The target is a DUF3775 domain-containing protein from Rhodobacterales: MIEISPSKVARIIIRARTLDAKTGRWDTPMDDAEADSILESRPSDATEDELRSYISDLNSDEQASLVAIMWIGRETYTADDLDEAIETAKAEATAPTEDYLLGIPMLSDYLSAGLDELGYDTEELIDDHLK

The starting binder is an antibody Fv: VH: QVQLVQSGAEVKKPGASVKVSCKASGYNFTAGSMHWVRQAPGQGLEWIGYIMPKSDITYYNQKFKNRVTMTRDTSTSTAYMELSRLRSEDTAVYYCARLIRHVSRSRGDENIWGQGTTLTVSS VL: DIQMTQSPSSLSASVGDRVTITCKASQSLDSYIIKYLNWYQQKPGKAPKLLIYAASTLQSGVPSRFSGSGSGTDFTLTISPVQAEDFATYYCQQSKSEGFTFGAGTKLELK

Computed backbone of the complex, before any changes:
């Protein structure tokens, strides 16, 4: 059983999608001027800082579940492996959870796929959040 | 009996496209990523990308991003890789494979490769 | 992209020898307690076969004469003793990043 509210995960999904649309973080720049503009906005982007803080402020059980959901969506683990994935995510980490997750280009897609694999109606959770 | 069966050899001219198929059997096709890897004659393995059949999520090696498209048909348990604007350097054996990011206690530890599809690109 | 540097590119050995193949990653393959390094064997005309995953865990059905070790950026595959069926090409592969990367391969030849 995950130890993070699915609603919190949906919020993270929405914010990660918004951040990627706003900044183009993972797209190849189309020209040098665009690349320079992206770099100038990047080291202190308030939207990214807010999402980073949100993840950082989750308790350790919530963070472990969030990582496990992403791993299930990325197929590092299957949904049947949820308890193993959570246990692994609670082990000593080489990086803060927020740094790890925000370095993943497909984070929002993996979280969405992970919730789906765990039996949640991810579309409904996201829709509820946008109301 | 898990297996991946690929379509037959292809001969193409530069500038053409090729679409290679990979039919899975013996496991739940939607329960794992399908990867594509190629190997030029006498060379090493080069990863091209993956598709997640359930969600239709794809991720491509940057080298191929503008020329490769991966799709699937879940009703036939078949994955496809299309490579466009072919060059002679694309001559290789193309494999589909179920590659493991991490093997867990509850998931089968299957690492399964197709037999390979030879693509020859020449004038 | 995580670059994988494999050495040597080839080596010769006799049956009964101990051989060691090394693989270096451009960044650590450790994330939490997971080591994202795999080893494959490939014989001519055949698809690769997984030998070792998570740096040191033998795939089911793989003989115990194969062993893997290492962490961080430095990994080794050891075959001891080498058998006649072990003459093949060996690849390391990282699965940490979104895109996977293989080493260039090490061809093990009969001396």

The site is largely acidic. It centres on target Arg74 and the loop from Glu75 to Asp81, flanked by helical surfaces bearing Trp71, Thr88 and Tyr100 on one side and Tyr110, Ala113 and Glu117 on the other. Binder residues are marked VH or VL, and unmarked residues belong to the target. Numbering is sequential along each chain. All structures and outcomes are computed predictions, with no laboratory measurement behind them. Each candidate is compared with the parent sequence, the best design at that point.

Swapped into the starting sequence, VH M52R is predicted to boost binding. In CDR-H2, the methionine rests against Glu75. Arginine forms a salt bridge with that residue and a hydrogen bond to the Gly73 backbone, while VL Glu98 gains contact with Met106. A long side chain with a polar tip plausibly makes better use of this acidic edge. The substitution is carried forward.

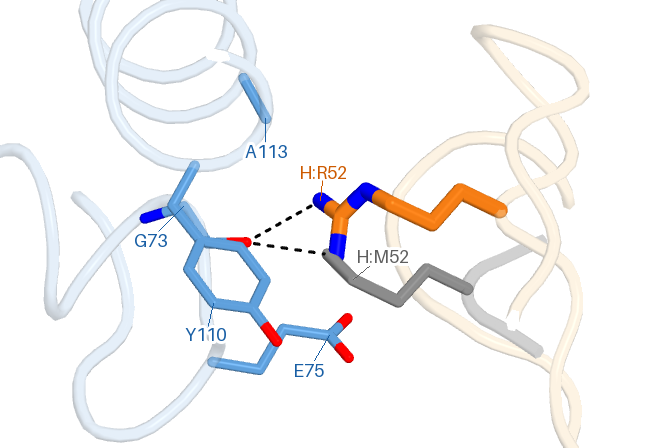
VH M52R is shown with the old side chain in gray, the new one in orange, and target Gly73, Glu75, Tyr110 and Ala113 in blue. Each close-up shows one of several predicted models, with close polar atoms joined by dashes; the description keeps to bonds found in a majority of the models.

Predicted binding with VL Y36R worsens sharply. The CDR-L1 tyrosine hydrogen-bonds to Arg74 and lies against Thr76. The candidate cannot be placed reliably on the target, so its contacts are unknown, but exchanging a partner of Arg74 for another positive charge is a likely liability.

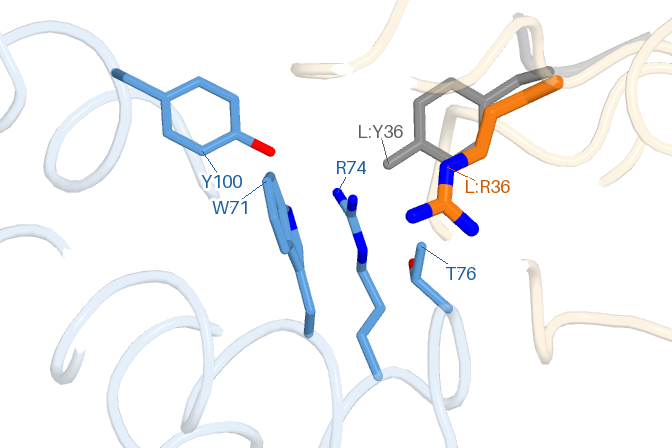
VL Y36R is overlaid on the parent pose, near target Trp71, Arg74, Thr76 and Tyr100.

The candidate combining VH A31Y, R101M and H102W with VL S97H is expected to be much less able to bind. In the parent's CDR-H3, VH Arg101 hydrogen-bonds to the Arg74 backbone despite their like charges, and VH His102 sits against Thr76 and Tyr77. The other two positions make little or no contact. No dependable complex emerges. Disturbance of CDR-H3 is a reasonable suspicion, although no single substitution can be blamed.

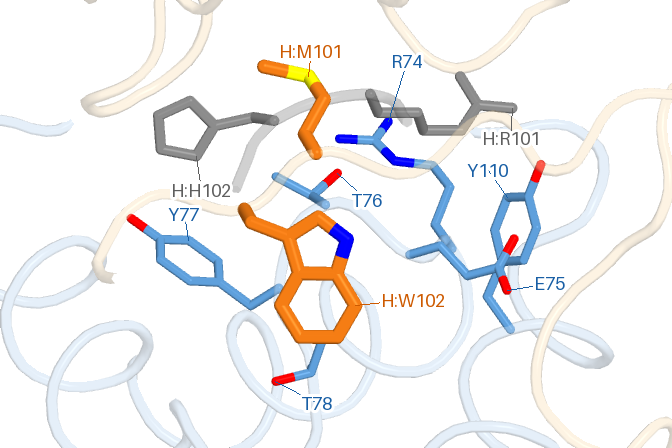
VH H102W and R101M are overlaid on the parent pose, beside target Arg74 to Thr78 and Tyr110.

For VH R52F, predicted affinity is greatly diminished versus the parent sequence. Phenylalanine can reproduce neither the arginine's salt bridge to Glu75 nor its hydrogen bond to Gly73, and the binding mode becomes uncertain. The starting methionine also lacks these bonds, so the rigid, bulky ring may be the greater problem.

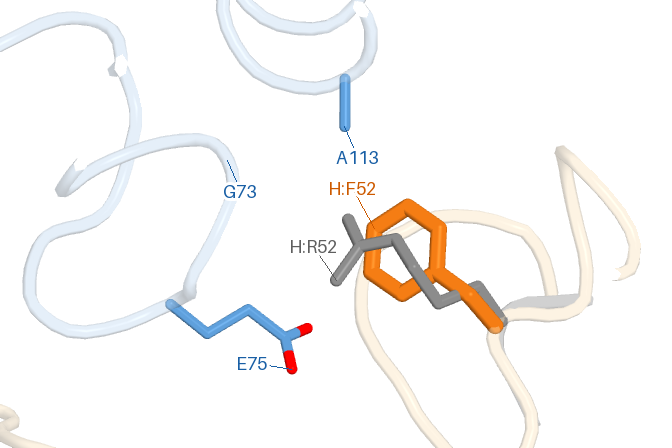
VH R52F is overlaid on the parent pose, near target Gly73, Glu75 and Ala113.

Against the target, VH S104R is predicted to perform far worse than the parent sequence. This CDR-H3 serine tucks against Tyr77 and hydrogen-bonds to Asp81. Arginine might seem suited to the nearby acids, yet the candidate has no trustworthy placement, suggesting too little room for so long a side chain.

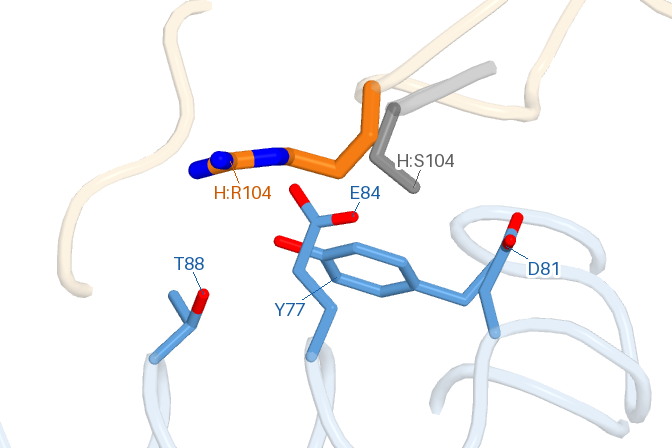
VH S104R is overlaid on the parent pose, near target Tyr77, Asp81, Glu84 and Thr88.

In the VH S55Y candidate, the modelled interaction is greatly strengthened. The CDR-H2 serine has no consistent contact, whereas tyrosine lies across Ala113, Asp116 and Glu117, hydrogen-bonding to Glu117 and the Ala113 backbone. Its ring appears to bridge a gap to this helix and bring a hydroxyl within reach. VH Arg52 also gains a salt bridge to Glu117, while VH Arg107 leaves Thr78. The substitution joins the parent sequence.

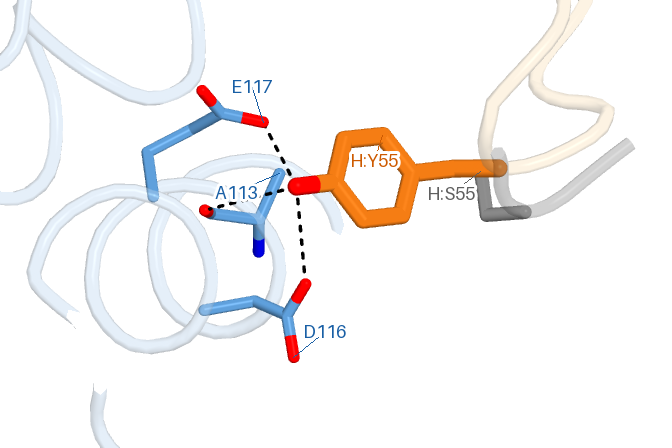
VH S55Y is shown with target Ala113, Asp116 and Glu117.

Introduced into this parent, VH S33Y is predicted to impair binding. The CDR-H1 serine hydrogen-bonds to Glu75 through both backbone and side chain. Tyrosine merely leans on Glu75 and bonds to the Arg74 backbone instead. The links from VH Tyr50 to Tyr110 and from VH Arg52 to Glu117 disappear. New contacts, including a salt bridge from VH Arg107 to Glu75, apparently do not compensate for the disturbed polar network.

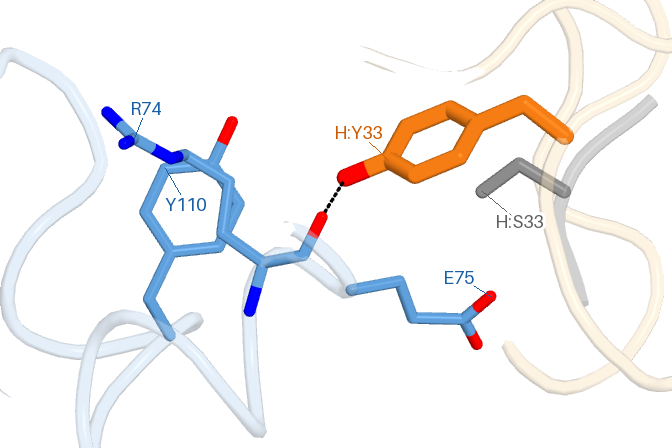
VH S33Y is shown with target Arg74, Glu75 and Tyr110.

Computed binding with VL Y36R, now in the parent carrying VH Tyr55, worsens markedly. Arginine only grazes Thr76 and Tyr77, and the tyrosine's hydrogen bond to Arg74 is gone. VH His102 and VH Ser104 also lose their packing against Thr76 and Tyr77, respectively. The tyrosine may therefore help seat the target's central loop against both chains.

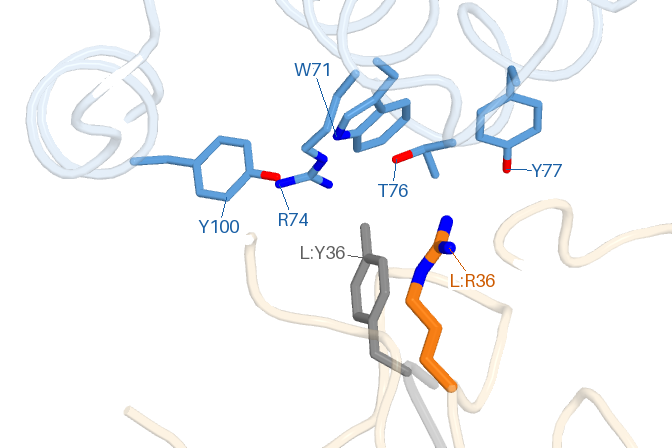
VL Y36R is shown with target Trp71, Arg74, Thr76, Tyr77 and Tyr100.

Together, VH D56N, T58I, V103K and G108R are expected to leave the binder better able to bind. VH positions 56 and 108 make no stable contact before or after, and VH position 58 still only brushes Met106. VH Lys103 gives up the valine's backbone hydrogen bond with Thr76 and its packing against Tyr77. The gains are neighbouring hydrogen bonds: the VH Arg105 backbone to Asp81, VH Ser106 to Thr78, and VH Arg107 to the Glu75 backbone. A resettled CDR-H3 or added positive charge facing an acidic target could be responsible, but no substitution is isolated. All four are carried forward.

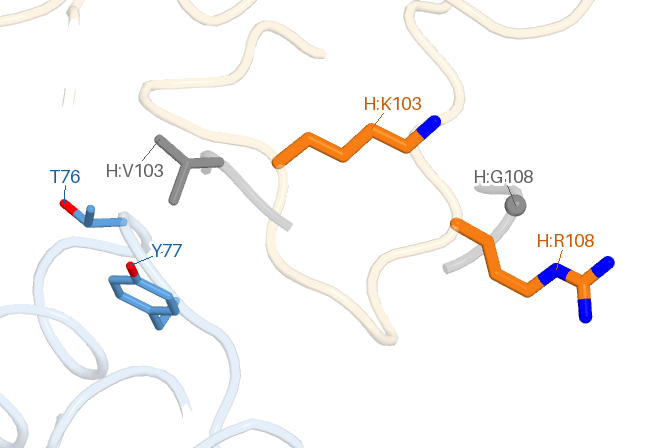
VH V103K and G108R are shown with target Thr76 and Tyr77.

For the reversion VH R52M, predicted affinity is about the same as the parent's. Salt bridges to Glu75 and Glu117 and hydrogen bonds to the Ile72 and Gly73 backbones give way to packing against Arg74, Glu75 and Tyr110. Arginine's earlier advantage thus seems to depend on context, perhaps mattering less once other contacts have accumulated. The parent keeps VH Arg52.

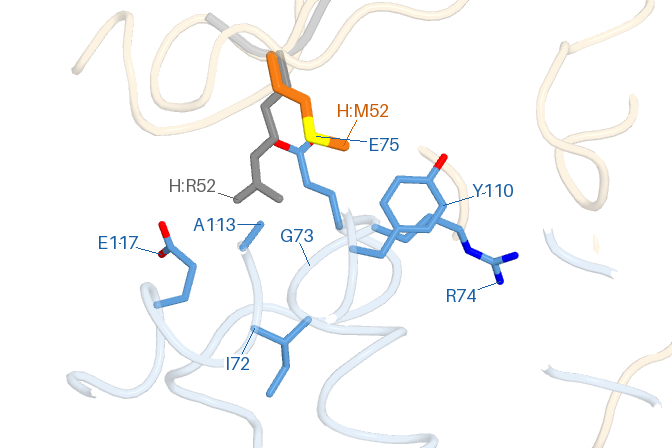
VH R52M is shown with target Ile72 to Glu75, Tyr110, Ala113 and Glu117.

Against the target, the candidate with VH R52K, S104G and R107S plus VL K96Y is predicted to perform on par with the parent sequence. VH Lys52 keeps the bonds to Gly73 and Glu75. VH Gly104 loses the hydrogen bond to Asp81, VH Ser107 loses contact with Glu75 and Thr78, and the VL Tyr96 backbone gains a hydrogen bond to Arg74. The lost contacts are either dispensable or offset, and tolerance of glycine fits a need for small size at VH position 104. The parent is unchanged.

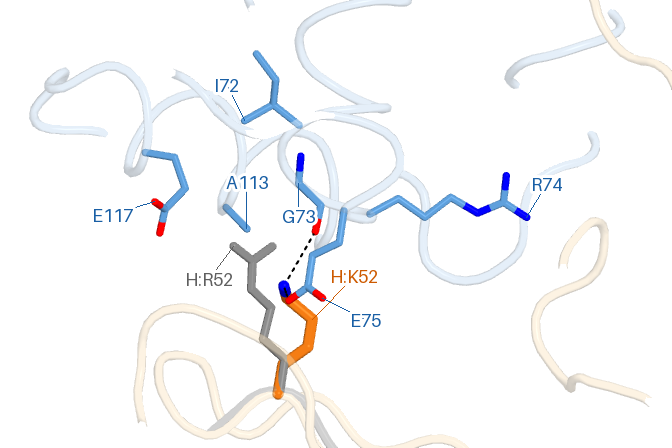
VH R52K is shown with target Ile72 to Glu75, Ala113 and Glu117.

In the VL I34T candidate, the modelled interaction is severely weakened. The CDR-L1 isoleucine nestles against Tyr77 and Thr88, whereas the smaller, more polar threonine makes no lasting contact. VH Arg105 also loses its backbone hydrogen bonds to Asp81 and Glu84, and VL Tyr32 leaves Val67. This hydrophobic contact seems to support the interface well beyond its own position.

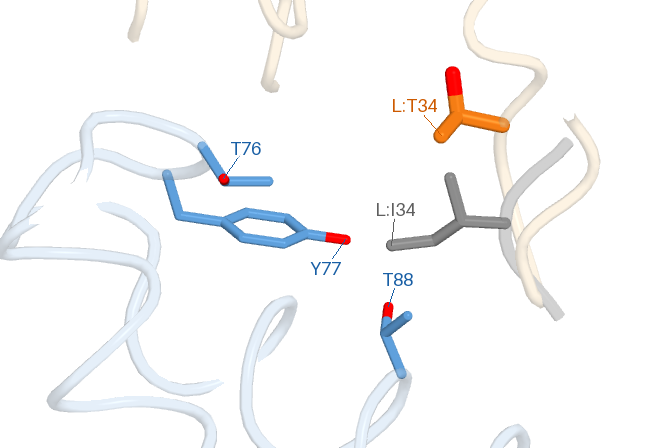
VL I34T is shown with target Thr76, Tyr77 and Thr88.

Swapped in together, VH A31Y and S104N with VL Y32R and I34D are predicted to impair binding heavily. VH Tyr31 reaches Thr78, and VH Asn104 engages Thr76 instead of Tyr77 and Asp81. VL Arg32 keeps contact with Ala93 and Tyr100 but loses Val67, Trp71 and Ala89, while VL Asp34 disengages. Placing charges against this largely nonpolar patch is a plausible cause, though the individual effects cannot be separated.

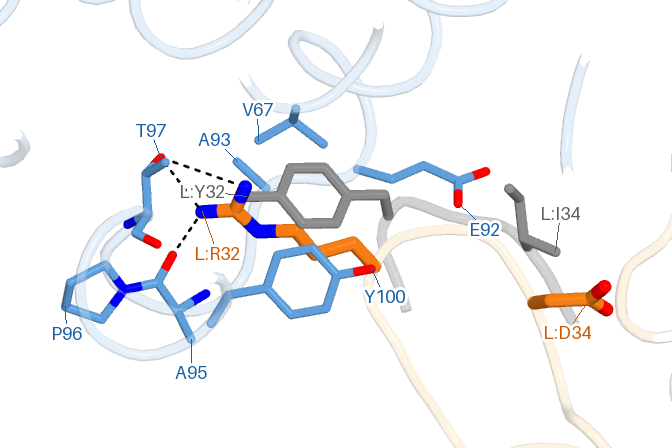
VL Y32R and I34D are shown with target residues including Val67, Glu92, Ala93 and Tyr100.

Predicted binding with VH R52E and R107I plus VL Y32F and K96R holds. VH Glu52 sits against Arg74 and Glu75, despite sharing the latter's charge. VH Ile107 keeps contact with Thr78 but not the Glu75 backbone, and VL Arg96 stays peripheral. VL Phe32 preserves all of the tyrosine's packing, suggesting that the ring matters more than the hydroxyl. These substitutions are not adopted.

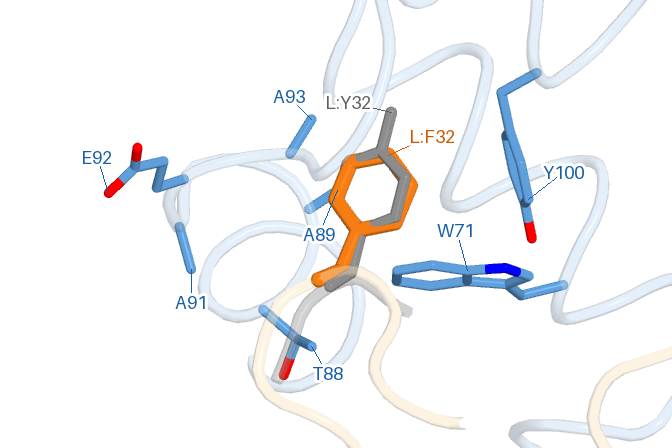
VL Y32F is shown with target residues including Trp71, Ala89, Ala93 and Tyr100.

The best design carries VH M52R, S55Y, D56N, T58I, V103K and G108R, with VL unchanged. Its interface is modelled with confidence, and it is predicted to bind far better than the start: VH: QVQLVQSGAEVKKPGASVKVSCKASGYNFTAGSMHWVRQAPGQGLEWIGYIRPKYNIIYYNQKFKNRVTMTRDTSTSTAYMELSRLRSEDTAVYYCARLIRHKSRSRRDENIWGQGTTLTVSS VL: DIQMTQSPSSLSASVGDRVTITCKASQSLDSYIIKYLNWYQQKPGKAPKLLIYAASTLQSGVPSRFSGSGSGTDFTLTISPVQAEDFATYYCQQSKSEGFTFGAGTKLELK

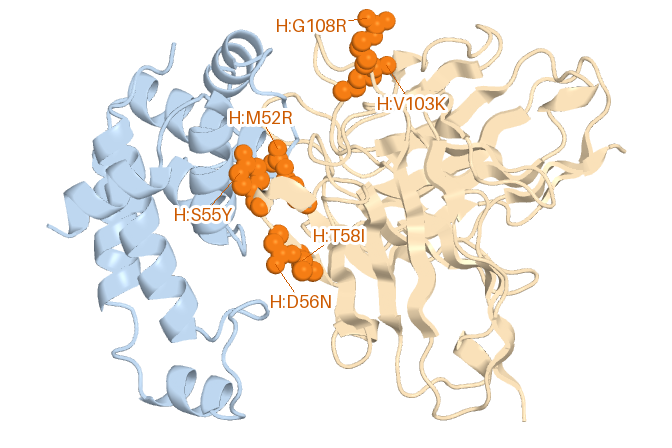
The whole final complex is shown with the target in pale blue, the binder in pale orange and the substituted side chains as orange spheres.

The predictions favor a binder that holds the central loop with polar contacts and covers both flanks with rings and hydrophobic side chains. On one flank, they favor tyrosine at VH 55 against Ala113, Asp116 and Glu117. On the other, they favor isoleucine at VL 34 against Tyr77 and Thr88, and probably an aromatic ring at VL 32. In the centre, they favor serine at VH 33 for Glu75, tyrosine at VL 36 beside Thr76, and a small residue at VH 104. VH 52 accepts several flexible side chains, with arginine helpful in one context, and extra positive charge in CDR-H3 may help, although that evidence comes from combined substitutions. They disfavor bulky replacements such as tyrosine at VH 33, phenylalanine at VH 52 and arginine at VH 104, as well as arginine at VL 36 and small polar residues at VL 34.